Scientist: The target is a DUF465 domain-containing protein from Gammaproteobacteria.

Target sequence: MYGVRHALAAEFPHFRHAIHRLKHEDPEFARLLAEYDATDKRIYGLERRGLPLPHPQLAALKRRRVALKDRLYRRIDEALGARGP

Starting minibinder: MSREEKLRRVARFRRRLERIARRARRARRRGDREEAERILREARALYREMEEAHDAEEASGVYEDIKEKIDDLIIYAGLVIHRLMILRDQ

Here is the predicted structure of the unmutated complex.
Amino acid sequence: MYGVRHALAAEFPHFRHAIHRLKHEDPEFARLLAEYDATDKRIYGLERRGLPLPHPQLAALKRRRVALKDRLYRRIDEALGARGP
Amino acid sequence: MSREEKLRRVARFRRRLERIARRARRARRRGDREEAERILREARALYREMEEAHDAEEASGVYEDIKEKIDDLIIYAGLVIHRLMILRDQ
């Protein structure tokens, strides 16, 4: 997967192993992760083009990325938080 | 390192992580941000040690079950660390 694991792992550095596991075991997590990756990739492409500021489309995408990140975190926390060593 | 020695190391990782998790729960109940910082240093060190062991097992490919046991501990440690970072930064 292009950069999605890297980008999310940068936001949650200690969840690399959890992200890998849930991507393969939790279809909804995989779907959300794909949406996050697509949103992040689009933001990256727009920022590389140097769009004039302010740019409402870019701002909306960044808010969507934050929302998706929060949903991904909640799903990690819910899926793994009941587990103990 | 033999299979049995590797299993004993996993048990040592588990005990250290359990101790860290108990301290972390107490620190969270008390809102003790200074203790959270101390626990974070210990938890990050353990996390790194477990990652090294996991990566060695993955590279060898010999004991998949041991790799998975370490992976489970890493995943739990990551959650403990993240929750401590939230407490520290409040």

All structures and changes in binding here are computed, not measured.

Is the I75M variant predicted to bind less well than the starting design? Binder Ile75, in helix 3, rests against the target's His17, Ala18, Arg21 and Leu80.

Colleague: No, better binding is predicted, so Met75 is carried forward. It touches the same residues, although binder Tyr76 loses contact with target Arg83. The longer, unbranched side chain may fit this patch more comfortably.

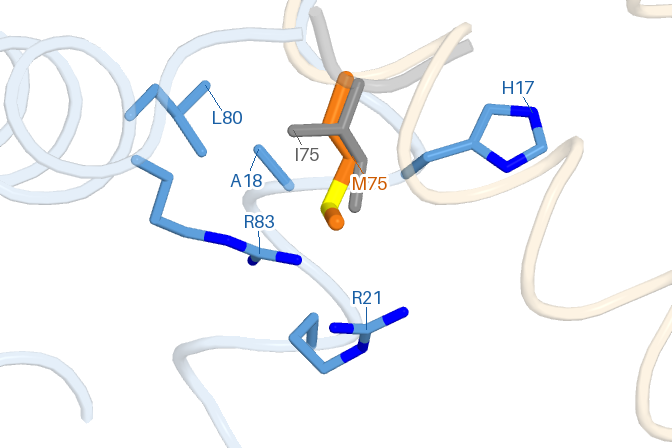
I75M beside target His17, Ala18, Arg21 and Leu80, with the old side chain gray, the new one orange and target residues blue. These views use one predicted model apiece and draw its polar contacts as dashes; only those that persist from model to model count as bonds in the text.

Scientist: I'm deciding whether to order I74D+H82F. In binder helix 3, Ile74 touches target His17, and His82 meets target Phe12, Phe15 and Tyr73. Is it better or worse than the best design so far?

Colleague: Much worse, by prediction, with no reliable bound arrangement. Aspartate puts charge where a nonpolar contact was, and phenylalanine lacks histidine's polar nitrogens. Either could be responsible.

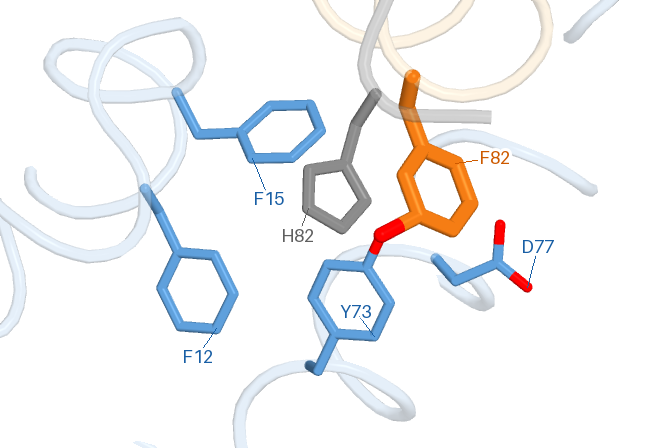
H82F with target Phe12, Phe15, Tyr73 and Asp77.

Scientist: If we introduce Y76D, should we expect improvement? Binder Tyr76, in helix 3, lies against Gly84 and Pro85 at the target's tail.

Colleague: No, expect a steep decline. The complex can no longer be modelled with confidence. A broad ring suits glycine and proline, and a short, charged aspartate probably cannot cover them.

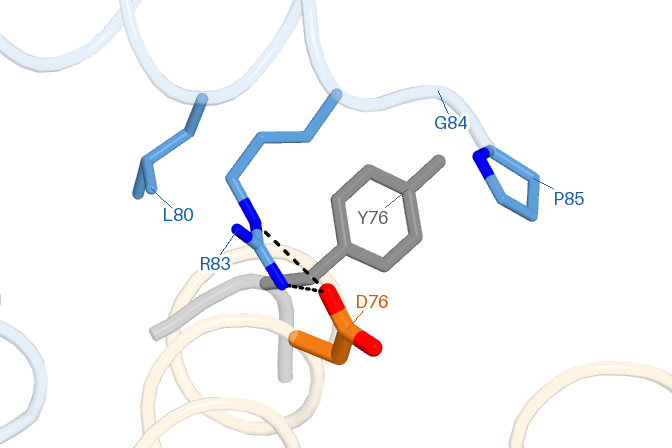
Y76D near target Arg83, Gly84 and Pro85.

Scientist: Does M75E+I81N raise, lower or preserve predicted binding? Binder Met75 spans target His17, Ala18, Arg21 and Leu80, while Ile81, further along helix 3, touches target His14.

Colleague: It lowers predicted binding sharply and leaves the placement uncertain. Both swaps turn nonpolar contacts polar, which likely makes them costly to bury, but their effects cannot be separated.

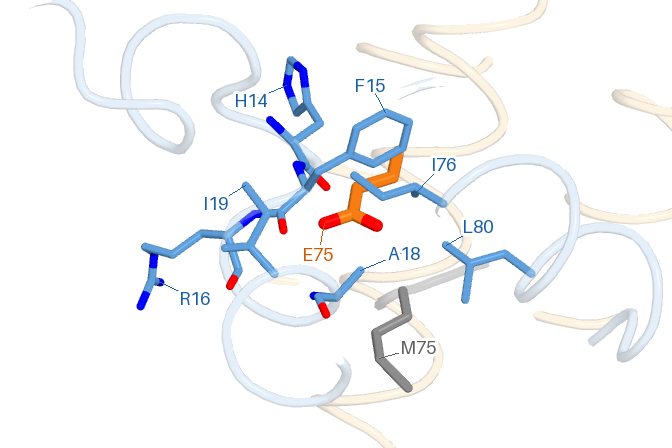
M75E, laid onto the earlier design's pose, with target Phe15, Ala18 and Leu80.

Scientist: True or false: E18I+D72Q is predicted to favor binding. Binder Glu18, in helix 1, touches target Pro85, and Asp72, in helix 3, forms salt bridges with target Arg21 and Arg83.

Colleague: True, according to the prediction, and both swaps stay. Ile18 still meets Pro85, plausibly a better partner for its nonpolar ring. Gln72 gives up the salt bridges but lies against target Arg83. Those charge pairs appear dispensable in this combination, though neither swap can claim the gain alone.

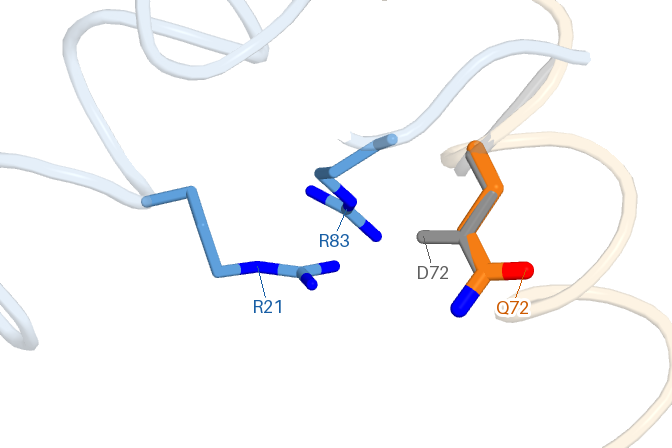
D72Q with target Arg21 and Arg83.

Scientist: Is H54G+Y76E expected to bind less well than the best design so far? Binder His54, in helix 2, contacts target His17, and Tyr76 covers target Gly84 and Pro85.

Colleague: Yes, far weaker binding is predicted, and no convincing complex emerges. Glycine removes a side chain and may loosen the helix. Glutamate echoes the earlier aspartate at 76, so losing that ring might be enough by itself.

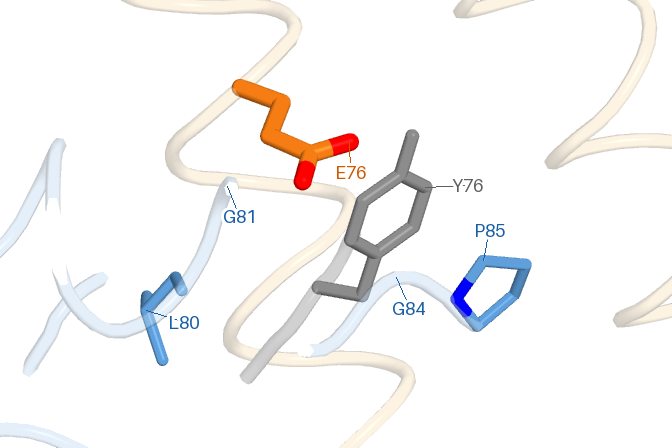
Y76E, laid onto the earlier design's pose, near target Leu80, Gly84 and Pro85.

Scientist: Suppose I order Y47T+E51N, both in binder helix 2. Tyr47 leans on target His14 and hydrogen-bonds to its backbone. Glu51 forms a salt bridge with target Arg16 and a hydrogen bond with His17. Better or worse?

Colleague: Worse; predicted binding drops heavily, and the binder has no dependable position. The shorter side chains probably cannot reach their partners. A ring and a charge vanish together, so either loss could matter.

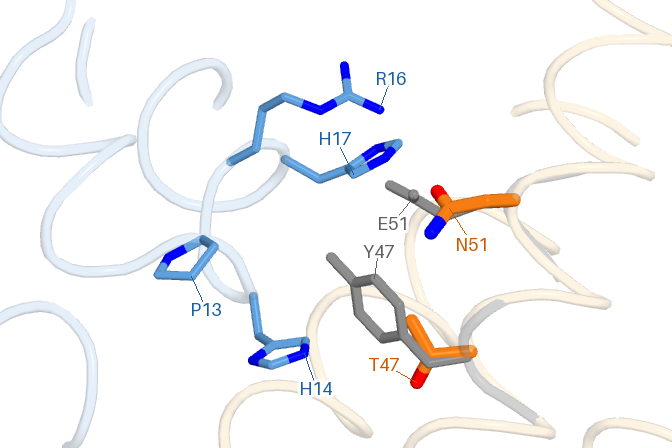
Y47T+E51N, laid onto the earlier design's pose, with target His14, Arg16 and His17.

Scientist: Should we expect L79Y+I86V to improve the binder? In its helix 3, Leu79 sits against target Phe15, Asp77 and Leu80, and Ile86 just grazes target Tyr73.

Colleague: No, expect a large decline. Tyr79 keeps those neighbors, reaches target Gly81 and hydrogen-bonds to Asp77. Val86 has no lasting contact, and binder Tyr47 loses its hydrogen bond to the target's His14 backbone. The bulky ring may shift the binder, but the contacts don't clearly explain so large a drop.

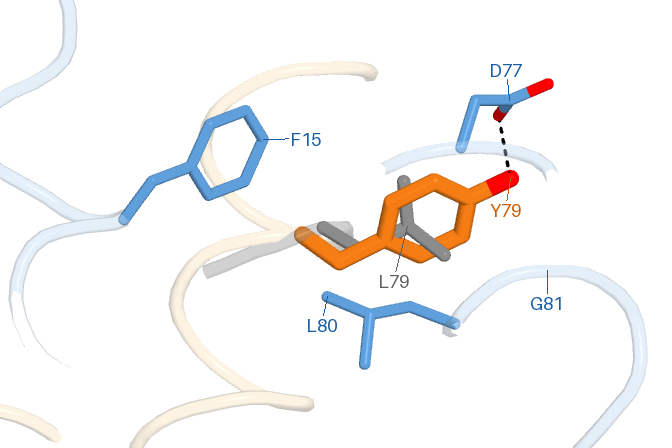
L79Y among target Phe15, Asp77, Leu80 and Gly81.

Scientist: Does Y47F+H54F raise, lower or preserve predicted binding? In binder helix 2, Tyr47 touches target His14 and bonds to its backbone, and His54 touches target His17.

Colleague: It raises predicted binding, and both swaps are kept. Each phenylalanine lies against the same histidine as before, with the backbone hydrogen bond gone. Binder His82 and Met85 now also reach target His14, His82 with a hydrogen bond. Nonpolar rings may suit these histidines, and the tyrosine hydroxyl seems unnecessary here.

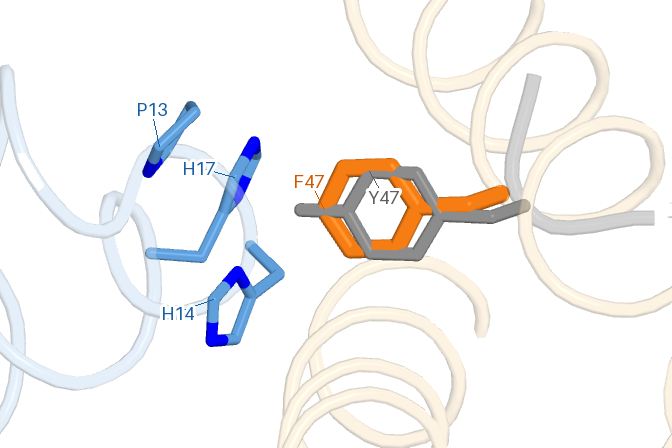
Y47F with target Pro13, His14 and His17.

Scientist: True or false: R44W is expected to favor binding. Binder Arg44, in helix 2, has no consistent contact with the target.

Colleague: False; predicted binding is essentially unaffected, so Arg44 remains. Tryptophan does reach target His14, but that residue already has several binder neighbors, and another may add little.

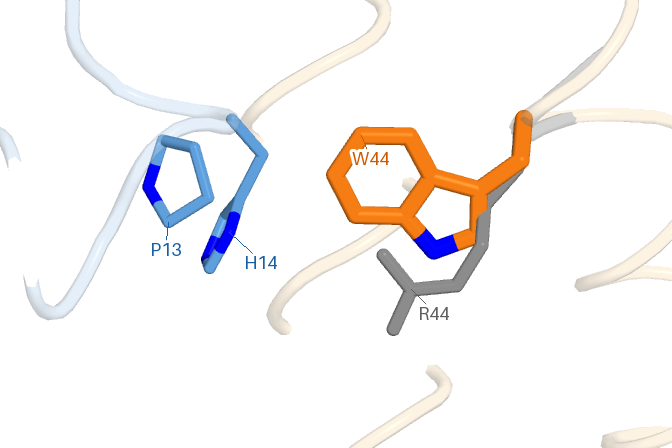
R44W near target Pro13 and His14.

Scientist: Is weaker binding predicted for F54Y+I81V? Binder Phe54 rests on target His17, and Ile81 on target His14.

Colleague: No, comparable binding is expected, and the best design so far stands. Both new residues keep their partners, while binder His82 and Met85 lose touch with target His14. An added hydroxyl and a slightly smaller nonpolar side chain seem tolerable together.

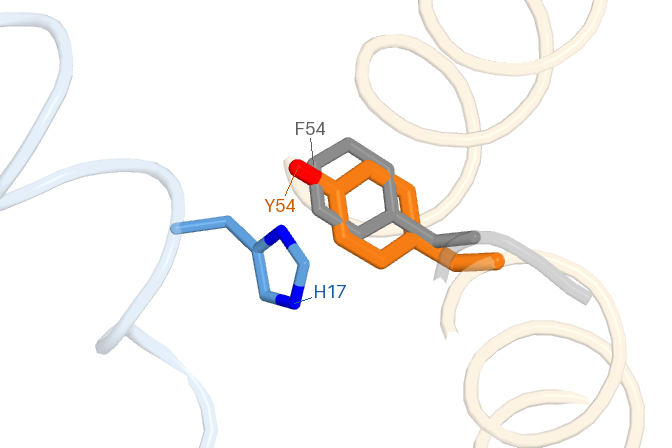
F54Y beside target His17.

Scientist: What about ordering D71V? Binder Asp71, in helix 3, hydrogen-bonds to target His17 and forms a salt bridge with target Arg21. Better or worse?

Colleague: Better; modelled binding improves, and Val71 is carried forward. It trades those polar bonds for nonpolar contact with His17. Binder Arg14 gains a hydrogen bond to the target's Pro85 backbone, while binder Ile74 leaves target His17 and binder His82 leaves target His14. Perhaps aspartate's bonds did not repay the cost of stripping water from its charge.

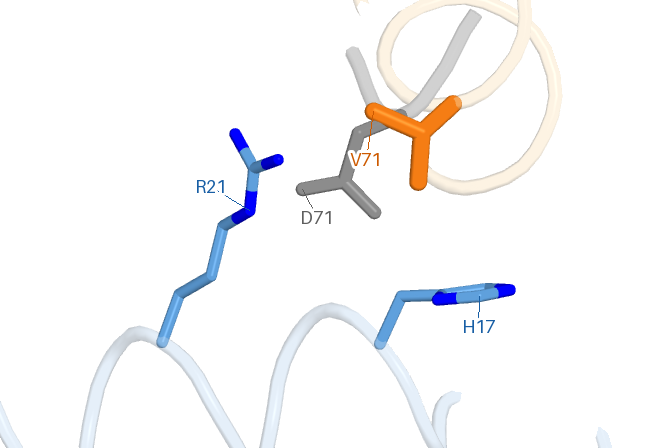
D71V with target His17 and Arg21.

Scientist: If we now introduce F54Y alone, should we expect improvement? Binder Phe54 still lies against target His17.

Colleague: No, expect no meaningful change, so Phe54 stays. Tyrosine keeps the contact, though binder Arg14 loses its bond to target Pro85. The hydroxyl apparently offers nothing useful.

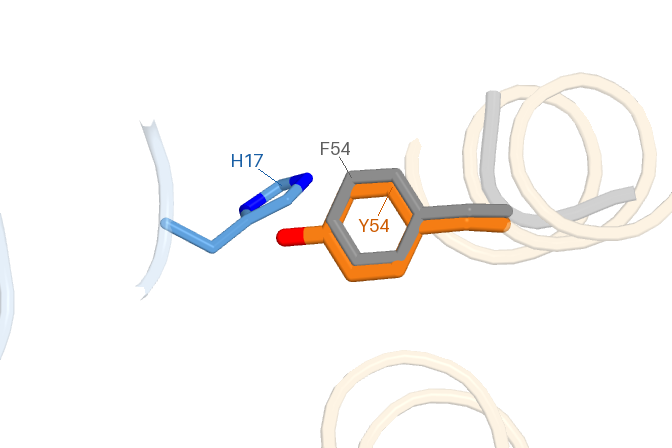
F54Y as a single swap, next to target His17.

Scientist: Does M75L+I81L raise, lower or preserve predicted binding? Binder Met75 now touches target His17, Ala18 and Leu80, and Ile81 touches target His14.

Colleague: It lowers it in the prediction. The leucines keep those partners, Leu75 adds target Arg21, and binder Ile74 regains target His17, while the bond from binder Arg14 to target Pro85 disappears. With the chemistry so similar, side-chain shape at either position may be the cause.

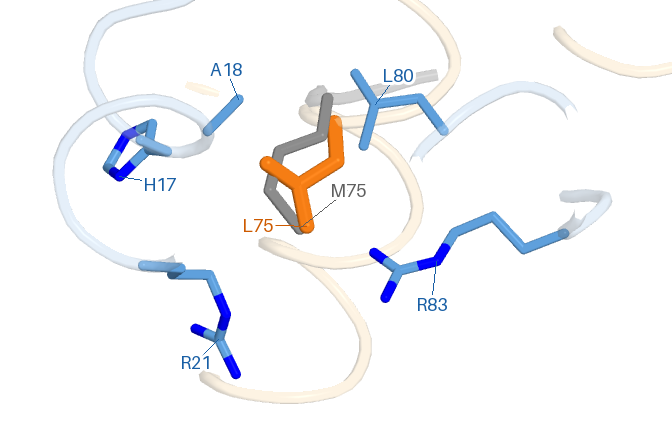
M75L among target His17, Ala18, Arg21 and Leu80.

Scientist: True or false: F54L+L79V is predicted to favor binding. Binder Phe54 meets target His17, and Leu79 meets target Phe15, Asp77 and Leu80.

Colleague: False; predicted binding is about the same, and neither swap is kept. Leu54 only brushes His17, and Val79 holds Phe15 and Leu80 but not Asp77. Binder His82 gains a hydrogen bond to target His14, which binder Met85 also touches, possibly offsetting the smaller side chains.

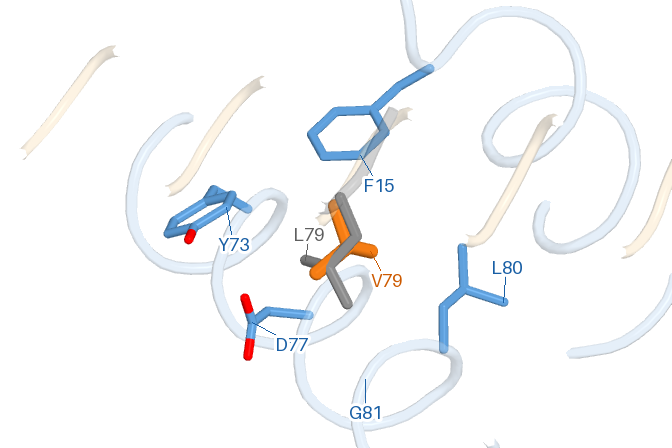
L79V with target Phe15, Asp77 and Leu80.

Scientist: Is D55S+Y76F expected to bind less well? Binder Asp55, in helix 2, forms a salt bridge with target Arg16, and Tyr76 lies over target Gly84 and Pro85.

Colleague: Yes, much weaker binding is predicted, with no trustworthy model of the complex. Serine cannot pair charges with Arg16, and phenylalanine keeps the ring but drops the hydroxyl. The lost salt bridge is a plausible cause, but every swap tried at 76 accompanies a large decline, so it remains unsettled.

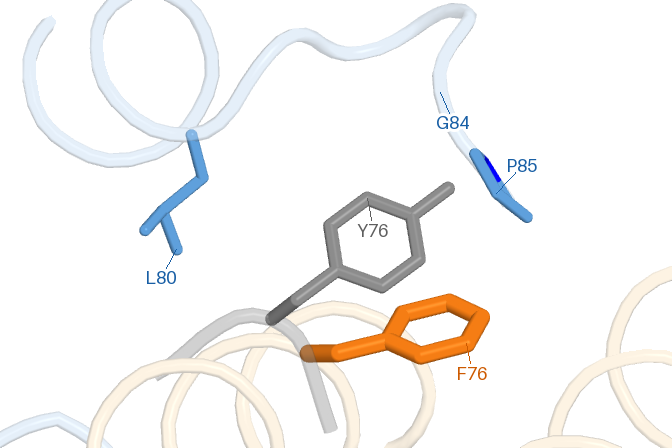
Y76F near target Leu80, Gly84 and Pro85.

Scientist: Which design comes out best overall?

Colleague: The one carrying E18I+Y47F+H54F+D71V+D72Q+I75M. It is predicted to bind far better than the start, with a confidently modelled interface.

Final sequence: MSREEKLRRVARFRRRLIRIARRARRARRRGDREEAERILREARALFREMEEAFDAEEASGVYEDIKEKIVQLIMYAGLVIHRLMILRDQ

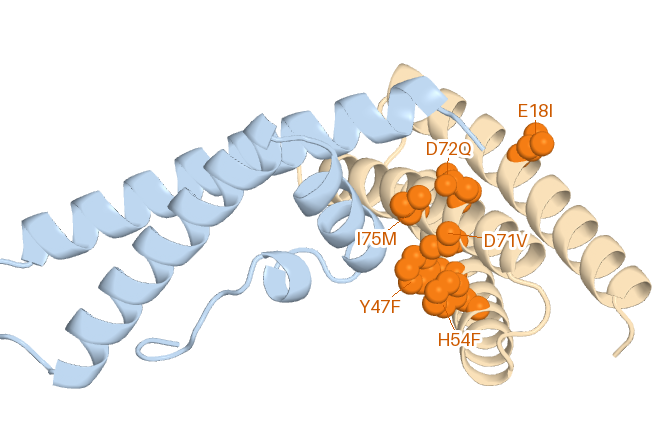
The final complex, with the target pale blue, the binder pale orange and side chains that differ from the start as orange spheres.

Scientist: So what does this target want from a binder?

Colleague: The predictions favor largely nonpolar cover over the target's His14, Phe15, His17, Ala18 and Leu80. On the binder, that means methionine at 75, valine at 71, phenylalanine at 47, phenylalanine or tyrosine at 54, and modest aliphatic side chains at 79 and 81. At the target's tail, they favor keeping binder Tyr76 over Gly84 and Pro85, with Ile18 alongside and Gln72 hydrogen-bonding to target Arg83. The best design also keeps binder His82 against the target's Phe12, Phe15 and Tyr73.

Charge seems useful only in places. Binder Glu51 and Asp55 pair with target Arg16, and variants losing either fare badly, though always alongside another swap. Binder Glu68 and Arg83 pair with target Arg21 and Asp77, respectively, but are untested, whereas the aspartates at 71 and 72 can go.

The predictions argue against an acid at binder position 76 and, less certainly because the swaps come in pairs, against polar residues at 74, 75 or 81 and a bulky ring at 79. They reward a well-fitting side chain more reliably than an added contact or hydrogen bond.